# Designing a minibinder against an Aquimarina Hpt domain-containing protein

The target was an Hpt domain-containing protein from Aquimarina.

Target sequence: MSISYDLEKVKELAGGDESFVEILLQTFLEEIPEDLKNMSDAVAVNDAKVAYQYAHKMKPNFQLFGIDVIDHIKRIESWANEEITFDEAKVALLVVEEKAEKAIVSLRELLNK

Starting binder sequence: SEDEEKARRVARIMKRMLRQHGLTLKDKDSPEFRRILDKFIGYAAFEGVILSREELLRELEKV

Predicted starting complex, target first:
């Protein structure tokens, strides 16, 4: 069964401390939507450097919550090195946005208990 | 710098958890505070910044 997130890594980091998992999840839900918006805005104005900065910033949190966007985040980062085109960066962004939004919705529901 | 920004962010998150546990910097020698401190050192390393206990405590004083 495919799900939009996986808590194994954050639980392992927390060593069984549920309040630590909860504070990191709350922080994720507070920060990631704004970071995604800032990355999206950067892509919209063809600013690969700023898009890189937000992609790079978010990457550890996507890893921590097991959100399956790491390859696409890395593609967005590579746009700043001219390894992919602007059109390819836009495609990668759409995948990141779709998968991250599904995870955000699901993780917010988890916090509602 | 990127490392300074990461360290400050880690400290802000840690302060939030300390507040939830009813702890402040006055409690820095307590076992509960020290366990939380060590967890946030591990989190900082996961985020790509290596912090000593003293370094994270100094950042915590700033936030």
């Amino acid at each position: 069964m495919s799900i939009s997130y996986d808590l194994e890594k954050v639980k392992e980091l927390a060593g069984g401390d549920e309040s630590f998992v909860e504070i990191l999840l709350q922080t994720f839900l507070e920060e990631i939507p704004e970071d995604l918006k800032n990355m999206s805005d950067a892509v919209a104005v063809n600013d690969a450097k700023v898009a890189y900065q937000y992609a790079h910033k978010m990457k550890p949190n996507f890893q921590l919550f097991g959100i399956d966007v790491i390859d696409h985040i890395k593609r967005i980062e590579s746009w700043a090195n001219e390894e992919i085109t602007f059109d390819e960066a836009k495609v990668a962004l759409l995948v990141v946005e779709e998968k991250a939004e599904k995870a955000i919705v699901s993780l917010r529901e988890l916090l509602n208990k | 710098s990127e490392d300074e920004e990461k360290a400050r962010r880690v400290a802000r998150i840690m302060k939030r958890m300390l507040r939830q546990h009813g702890l402040t910097l006055k409690d820095k020698d307590s076992p509960e505070f020290r366990r939380i401190l060590d967890k946030f050192i591990g989190y900082a390393a996961f985020e790509g910044v290596i912090l000593s206990r003293e370094e994270l405590l100094r950042e915590l004083e700033k936030v």

All structures and binding effects here were computed, not measured.

## Design 1

Mutating binder arginine 9 to glutamate probably weakened binding. Arg9, on the first helix, had packed against target Glu31 and formed a salt bridge with it. Glutamate put two negative charges close together, a likely source of repulsion. The starting binder remained the parent sequence, the best so far.

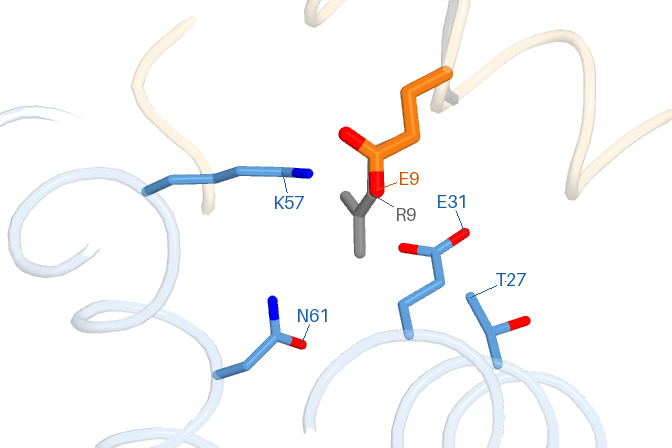
Arginine 9 to glutamate near target Glu31, with the old side chain gray, the new one orange and target residues blue. Dashes in these pictures mark polar contacts in a single prediction; the description keeps to bonds found in a majority of the models.

## Design 2

With glutamate 2 to lysine, histidine 21 to glutamine, phenylalanine 40 to valine and tyrosine 43 to leucine, the binder appeared to roughly match the parent sequence in predicted binding. On the second helix, Val40 lost contact with target Phe20, but Leu43 reached it while retaining target Leu13 and Leu24, perhaps compensating. Positions 2 and 21 lost only marginal contacts. None was kept.

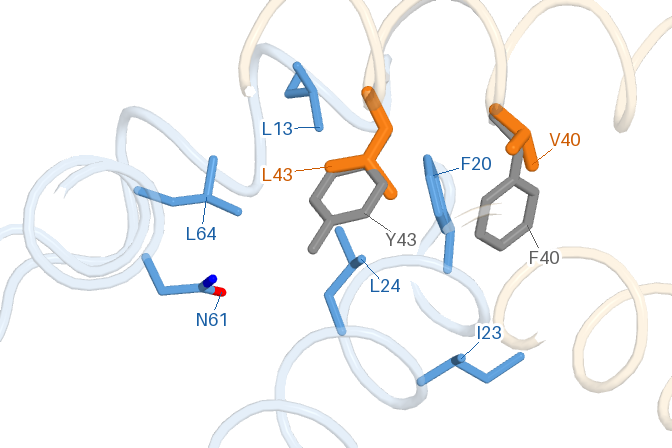
Tyrosine 43 to leucine and phenylalanine 40 to valine, with target Leu13, Phe20 and Leu24.

## Design 3

Tyrosine 43 to histidine and glutamate 47 to arginine produced much looser predicted binding than the parent sequence. Binder Glu47 had packed on target Pro60 and hydrogen-bonded to Asn61, whereas arginine only grazed target Lys57 and Asn61. His43 still met target Leu13 and Leu24, but its polar ring may have suited them poorly. Either mutation could have been responsible, and both were dropped.

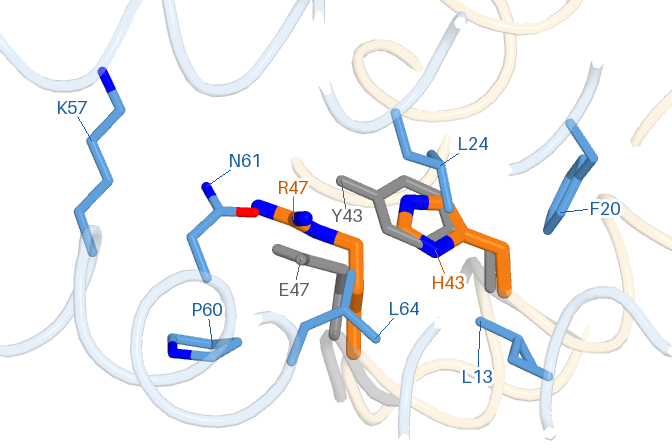
Tyrosine 43 to histidine and glutamate 47 to arginine, with target Leu13, Leu24, Lys57, Pro60 and Asn61.

## Design 4

For the variant combining glutamate 2 to isoleucine, arginine 16 to histidine, lysine 39 to leucine and phenylalanine 46 to arginine, predicted binding strength shrank sharply. The complex could not be modelled reliably. Losing binder Arg16's salt bridge to target Glu30, or introducing charge where Phe46 had covered target Pro60 and Leu64, might have contributed. The set was discarded.

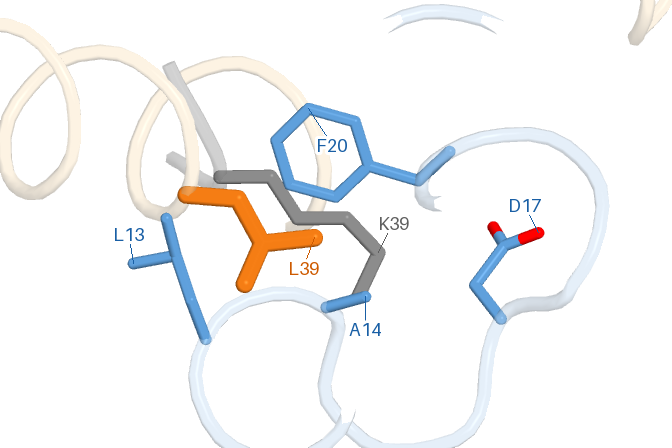
Lysine 39 to leucine, with target Leu13, Ala14, Asp17 and Phe20.

## Design 5

Given phenylalanine 40 to leucine, the variant was expected to bind about as well as the parent sequence. Both side chains packed against target Phe20, suggesting that an aromatic ring was not essential here. Phe40 was retained.

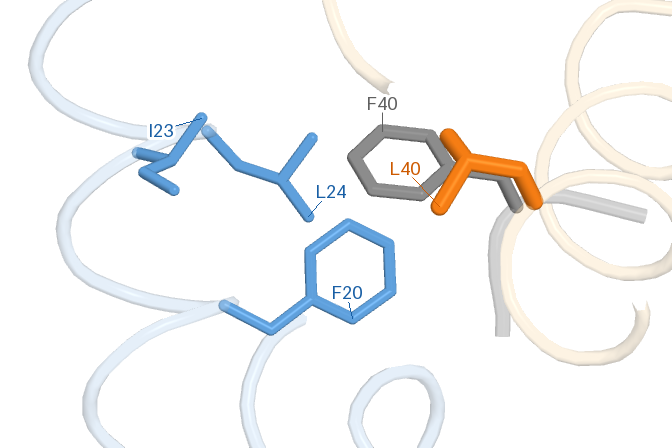
Phenylalanine 40 to leucine, with target Phe20, Ile23 and Leu24.

## Design 6

The variant with glutamine 20 to isoleucine, histidine 21 to valine, lysine 39 to tyrosine and tyrosine 43 to isoleucine probably bound far less strongly. Binder positions 20 and 21 had only brushed the target, while 39 and 43 had covered its Phe20, Leu13 and Leu24. Reshaping that pair may have spoiled the fit, but no dependable binding arrangement emerged to show a cause. All four were dropped.

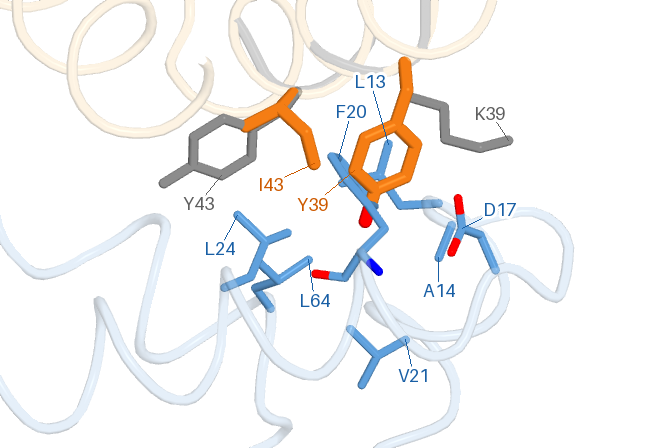
Lysine 39 to tyrosine and tyrosine 43 to isoleucine, overlaid on the earlier design's pose, with target Leu13, Phe20 and Leu24.

## Design 7

With lysine 39 to isoleucine in place, the binder appeared to outbind the parent sequence in the prediction. Position 39, on the second helix, gave up a hydrogen bond to the backbone of target Ala14 but kept packing on Asp17 and Phe20. Binder Ile13 also gained target Ile23 and Leu24, and Tyr43 gained Phe20. Better nonpolar packing plausibly outweighed the lost bond. This became the parent sequence.

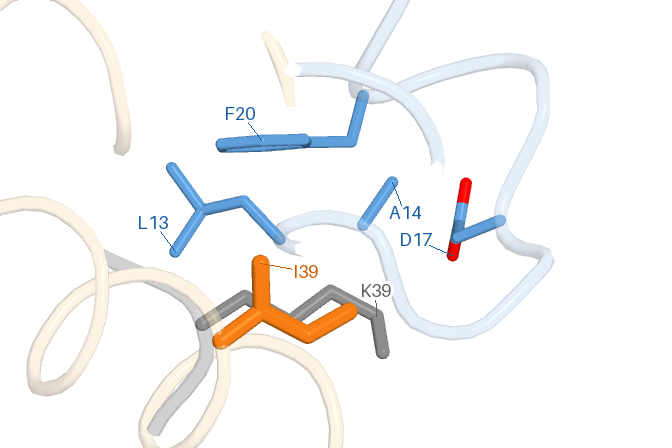
Lysine 39 to isoleucine, with target Ala14, Asp17 and Phe20.

## Design 8

Phenylalanine 40 to methionine produced much looser predicted binding than the parent sequence. Methionine still touched target Phe20, though binder Ile39 lost target Asp17 and Ile13 lost target Ile23. Since leucine and valine had been tolerated in the earlier background, smaller size alone seemed an unlikely cause, and the contacts did not explain so large a drop. Phe40 stayed.

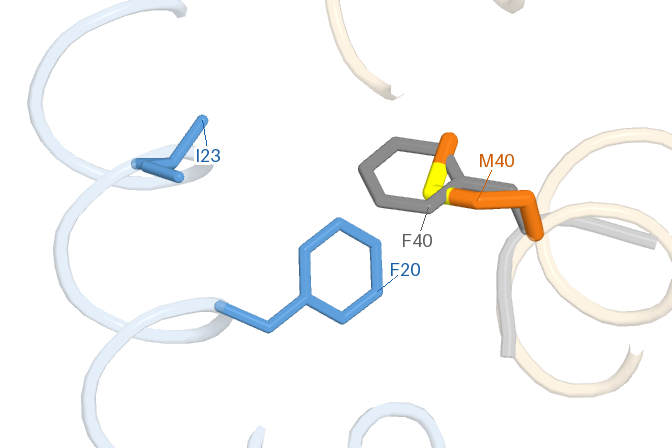
Phenylalanine 40 to methionine, with target Phe20 and Ile23.

## Design 9

For the phenylalanine 46 to valine variant, predicted binding strength largely persisted. Phe46, on the second helix, had covered target Pro60 and Leu64; valine met Leu13 and Leu64 instead. Binder Tyr43 also reached Leu64, so this patch apparently accepted a smaller hydrophobic residue. The mutation was not kept.

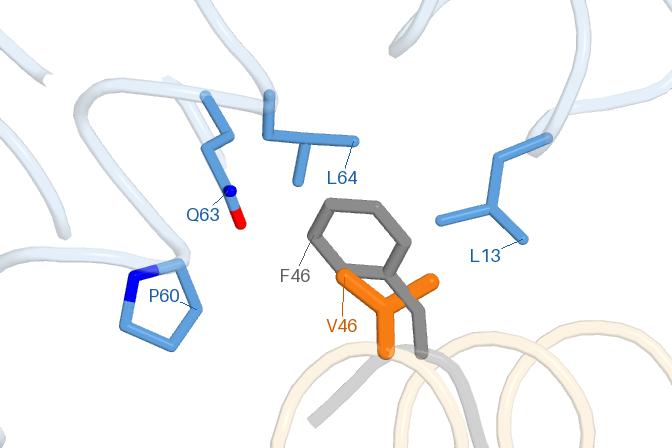
Phenylalanine 46 to valine, with target Leu13, Pro60 and Leu64.

## Design 10

Given glutamate 47 to glutamine, the variant was expected to bind about as well as the parent sequence. Glu47 only grazed target Pro60 in this parent's model, while glutamine packed on it and hydrogen-bonded to Asn61. A negative charge therefore seemed unnecessary, although the added contacts brought no clear gain. Glu47 remained.

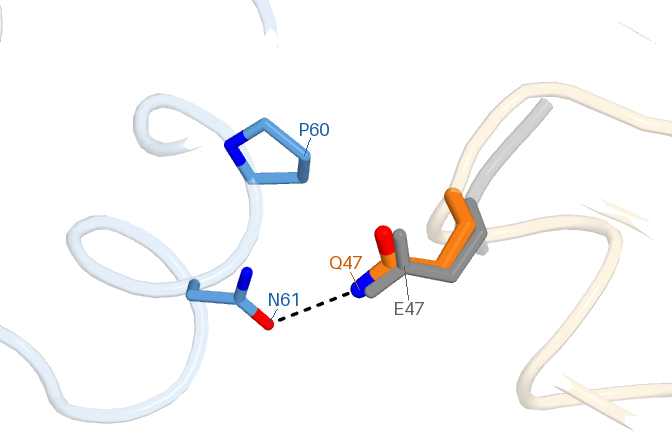
Glutamate 47 to glutamine, with target Pro60 and Asn61.

## Design 11

The arginine 16 to lysine variant probably bound about as strongly as the parent sequence. Lysine preserved the first helix's packing on target Ile23 but lost the salt bridge to Glu30, suggesting that the bridge was dispensable, at least with a positive charge still present. Arg16 was retained.

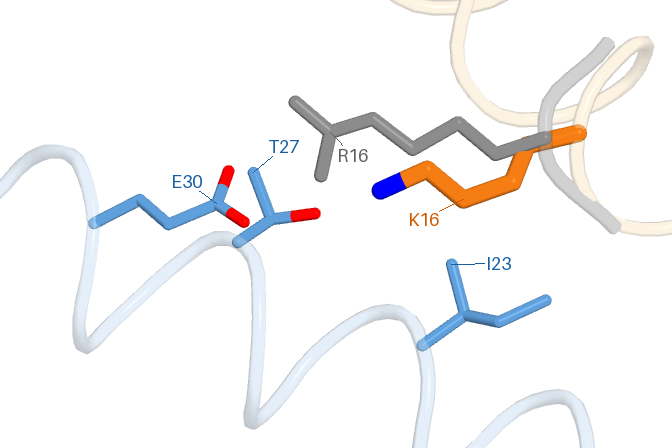
Arginine 16 to lysine, with target Ile23 and Glu30.

## Design 12

With phenylalanine 46 to valine and leucine 56 to methionine, the binder appeared to roughly match the parent sequence in predicted binding. Valine again kept target Leu64 and gave up Pro60. Position 56, on the binder's third helix, made no lasting target contact with either side chain. Neither mutation was adopted.

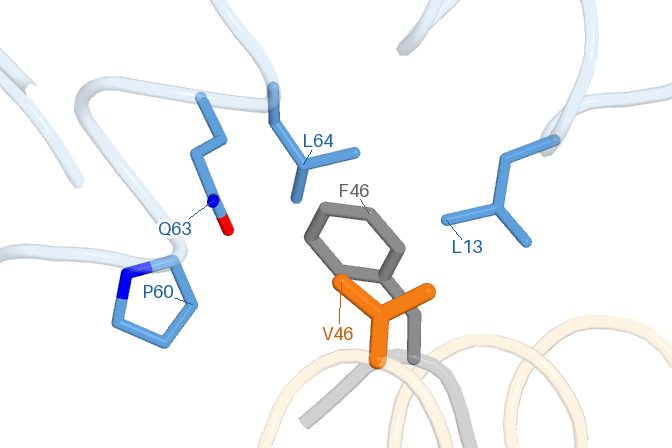
Phenylalanine 46 to valine, with target Pro60 and Leu64.

## Design 13

Isoleucine 13 to glutamine and isoleucine 39 to arginine produced far looser predicted binding than the parent sequence. Binder Gln13 hydrogen-bonded to target Thr27 but no longer packed on Ile23 and Leu24. Arg39 bonded to the backbone of target Ala14 and kept Phe20, but lost Asp17. The new hydrogen bonds apparently could not replace nonpolar packing, though the two effects were not separated. Both isoleucines stayed.

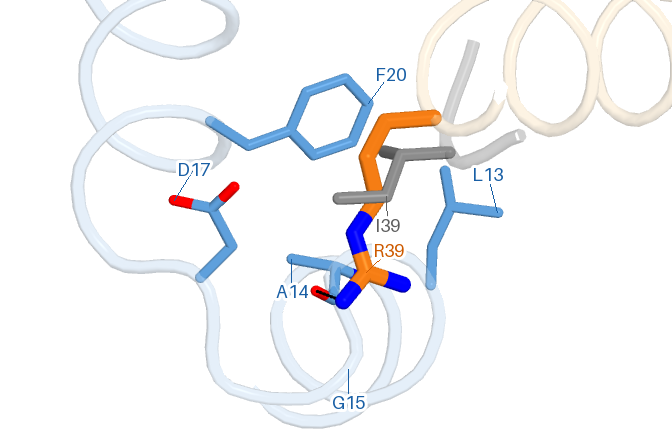
Isoleucine 39 to arginine, with target Ala14, Asp17 and Phe20.

## Design 14

For the glutamate 2 to aspartate variant, predicted binding strength held about steady. The shorter side chain lost only a faint contact with target His56, suggesting that this end of the first helix contributed little. The parent sequence was unchanged.

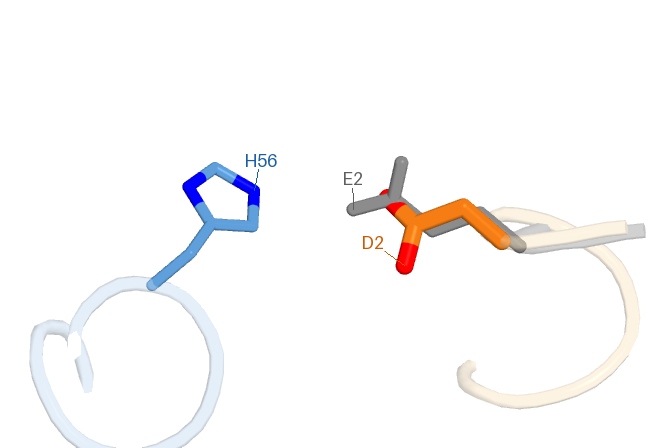
Glutamate 2 to aspartate, with target His56.

## Design 15

Given isoleucine 39 to leucine and isoleucine 50 to glutamate, the variant was expected to surpass the parent sequence in binding. Leu39 added target Ala14 to the packing on Asp17 and Phe20. Position 50, in a binder loop, had no stable target contact before or after, though glutamate may have suited solvent better. Neither effect was isolated, but leucine's presence suggested it had not alone caused design 4's drop. Both mutations were carried forward.

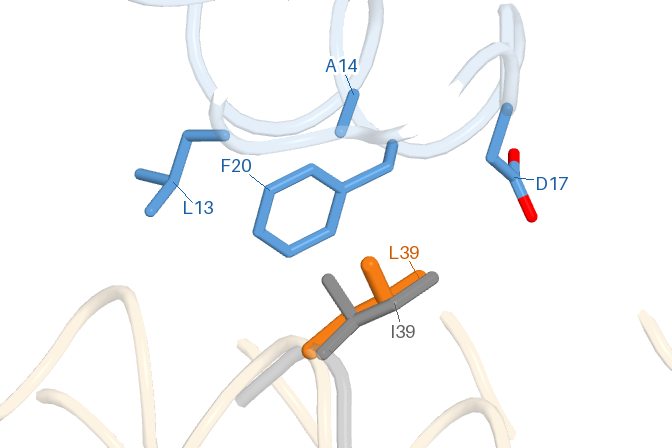
Isoleucine 39 to leucine, with target Ala14, Asp17 and Phe20.

## Design 16

The variant with arginine 9 to glutamate, arginine 16 to valine, histidine 21 to asparagine and phenylalanine 40 to tyrosine probably bound much less strongly. Glu9 again faced target Glu31, Val16 lost the salt bridge to Glu30, and Asn21 lost a hydrogen bond to Ser19. Tyr40 still packed on target Phe20. The polar losses may have added up, and the set was discarded.

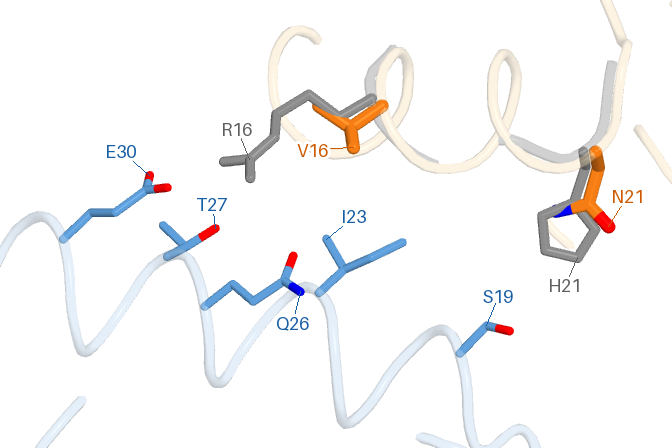
Arginine 16 to valine and histidine 21 to asparagine, with target Ser19, Ile23 and Glu30.

## Design 17

With arginine 9 to tyrosine and glutamate 47 to glutamine, the binder appeared to roughly match the parent sequence in predicted binding. Tyr9 replaced the salt bridge to target Glu31 with a hydrogen bond and packing, so a neutral donor seemed sufficient. Gln47 contacted target Pro60 and Asn61 as glutamate did in this parent. Neither was kept.

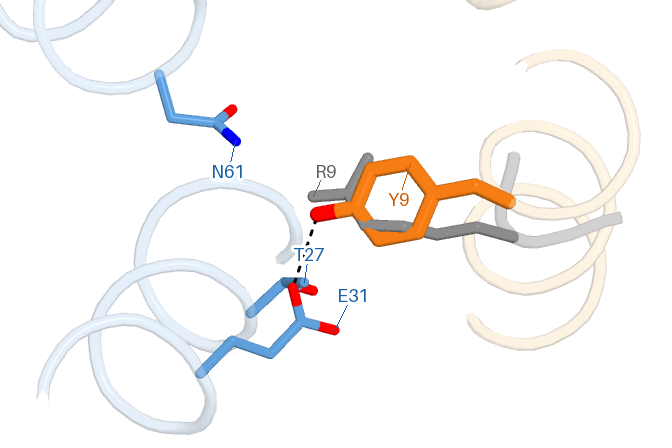
Arginine 9 to tyrosine, with target Thr27, Glu31 and Asn61.

## Design 18

Arginine 9 to histidine, methionine 17 to phenylalanine, arginine 34 to lysine and glutamate 47 to glutamine produced tighter predicted binding than the parent sequence. Binder Phe17 kept methionine's packing on target Phe20 and Ile23 and added Ser19. His9 traded the salt bridge to target Glu31 for a hydrogen bond, Gln47 preserved its contacts, and position 34 stayed off the interface. The ring at 17 was a plausible contributor but was never tested alone. All four were kept.

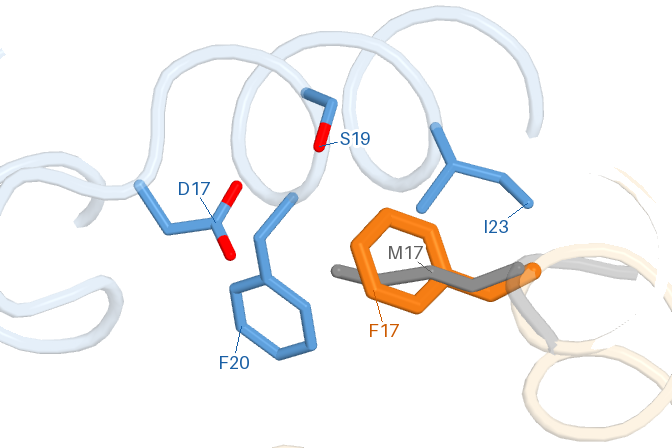
Methionine 17 to phenylalanine, with target Ser19, Phe20 and Ile23.

## What the predictions favored

Design 18 was the best overall, with a confidently modelled interface and far stronger predicted binding than the starting binder. It carried His9, Phe17, Lys34, Leu39, Gln47 and Glu50.

Final binder sequence: SEDEEKARHVARIMKRFLRQHGLTLKDKDSPEFKRILDLFIGYAAFQGVELSREELLRELEKV

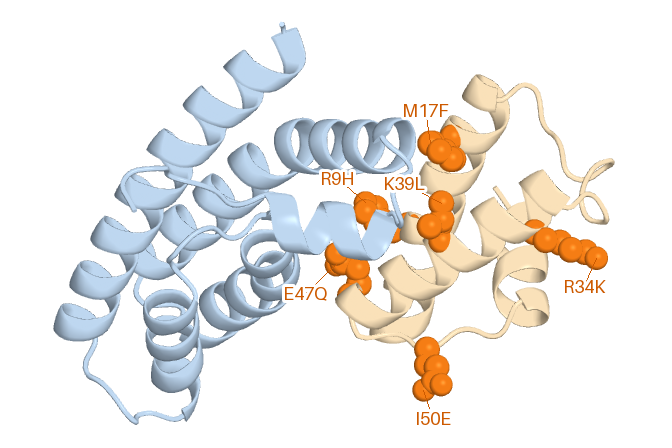
The final complex, with the target pale blue, the binder pale orange and side chains differing from the start as orange spheres.

The predictions favored a hydrophobic center. Binder Phe17, Leu39 and Phe40 surrounded target Phe20, Ile13 covered target Ile23 and Thr27, and Tyr43 covered target Leu13, Leu24 and Leu64. Isoleucine at 39 was the only mutation that improved predicted binding when tested alone. Leucine was tolerated at 40 and, in combination, at 43. Position 46 accepted phenylalanine or valine against target Leu64.

At the rim, they favored a hydrogen-bond donor at binder position 9 for target Glu31, arginine or lysine at 16 near target Ile23 and Glu30, and glutamate or glutamine at 47 for target Pro60 and Asn61. The final model also paired binder His21 with target Ser19, and binder Arg35 with target Asp17.

The clearest things to avoid were glutamate at binder position 9 and methionine at 40. Glutamine at 13, histidine at 43 and arginine at 39, 46 or 47 also warranted caution, although each appeared only alongside other mutations.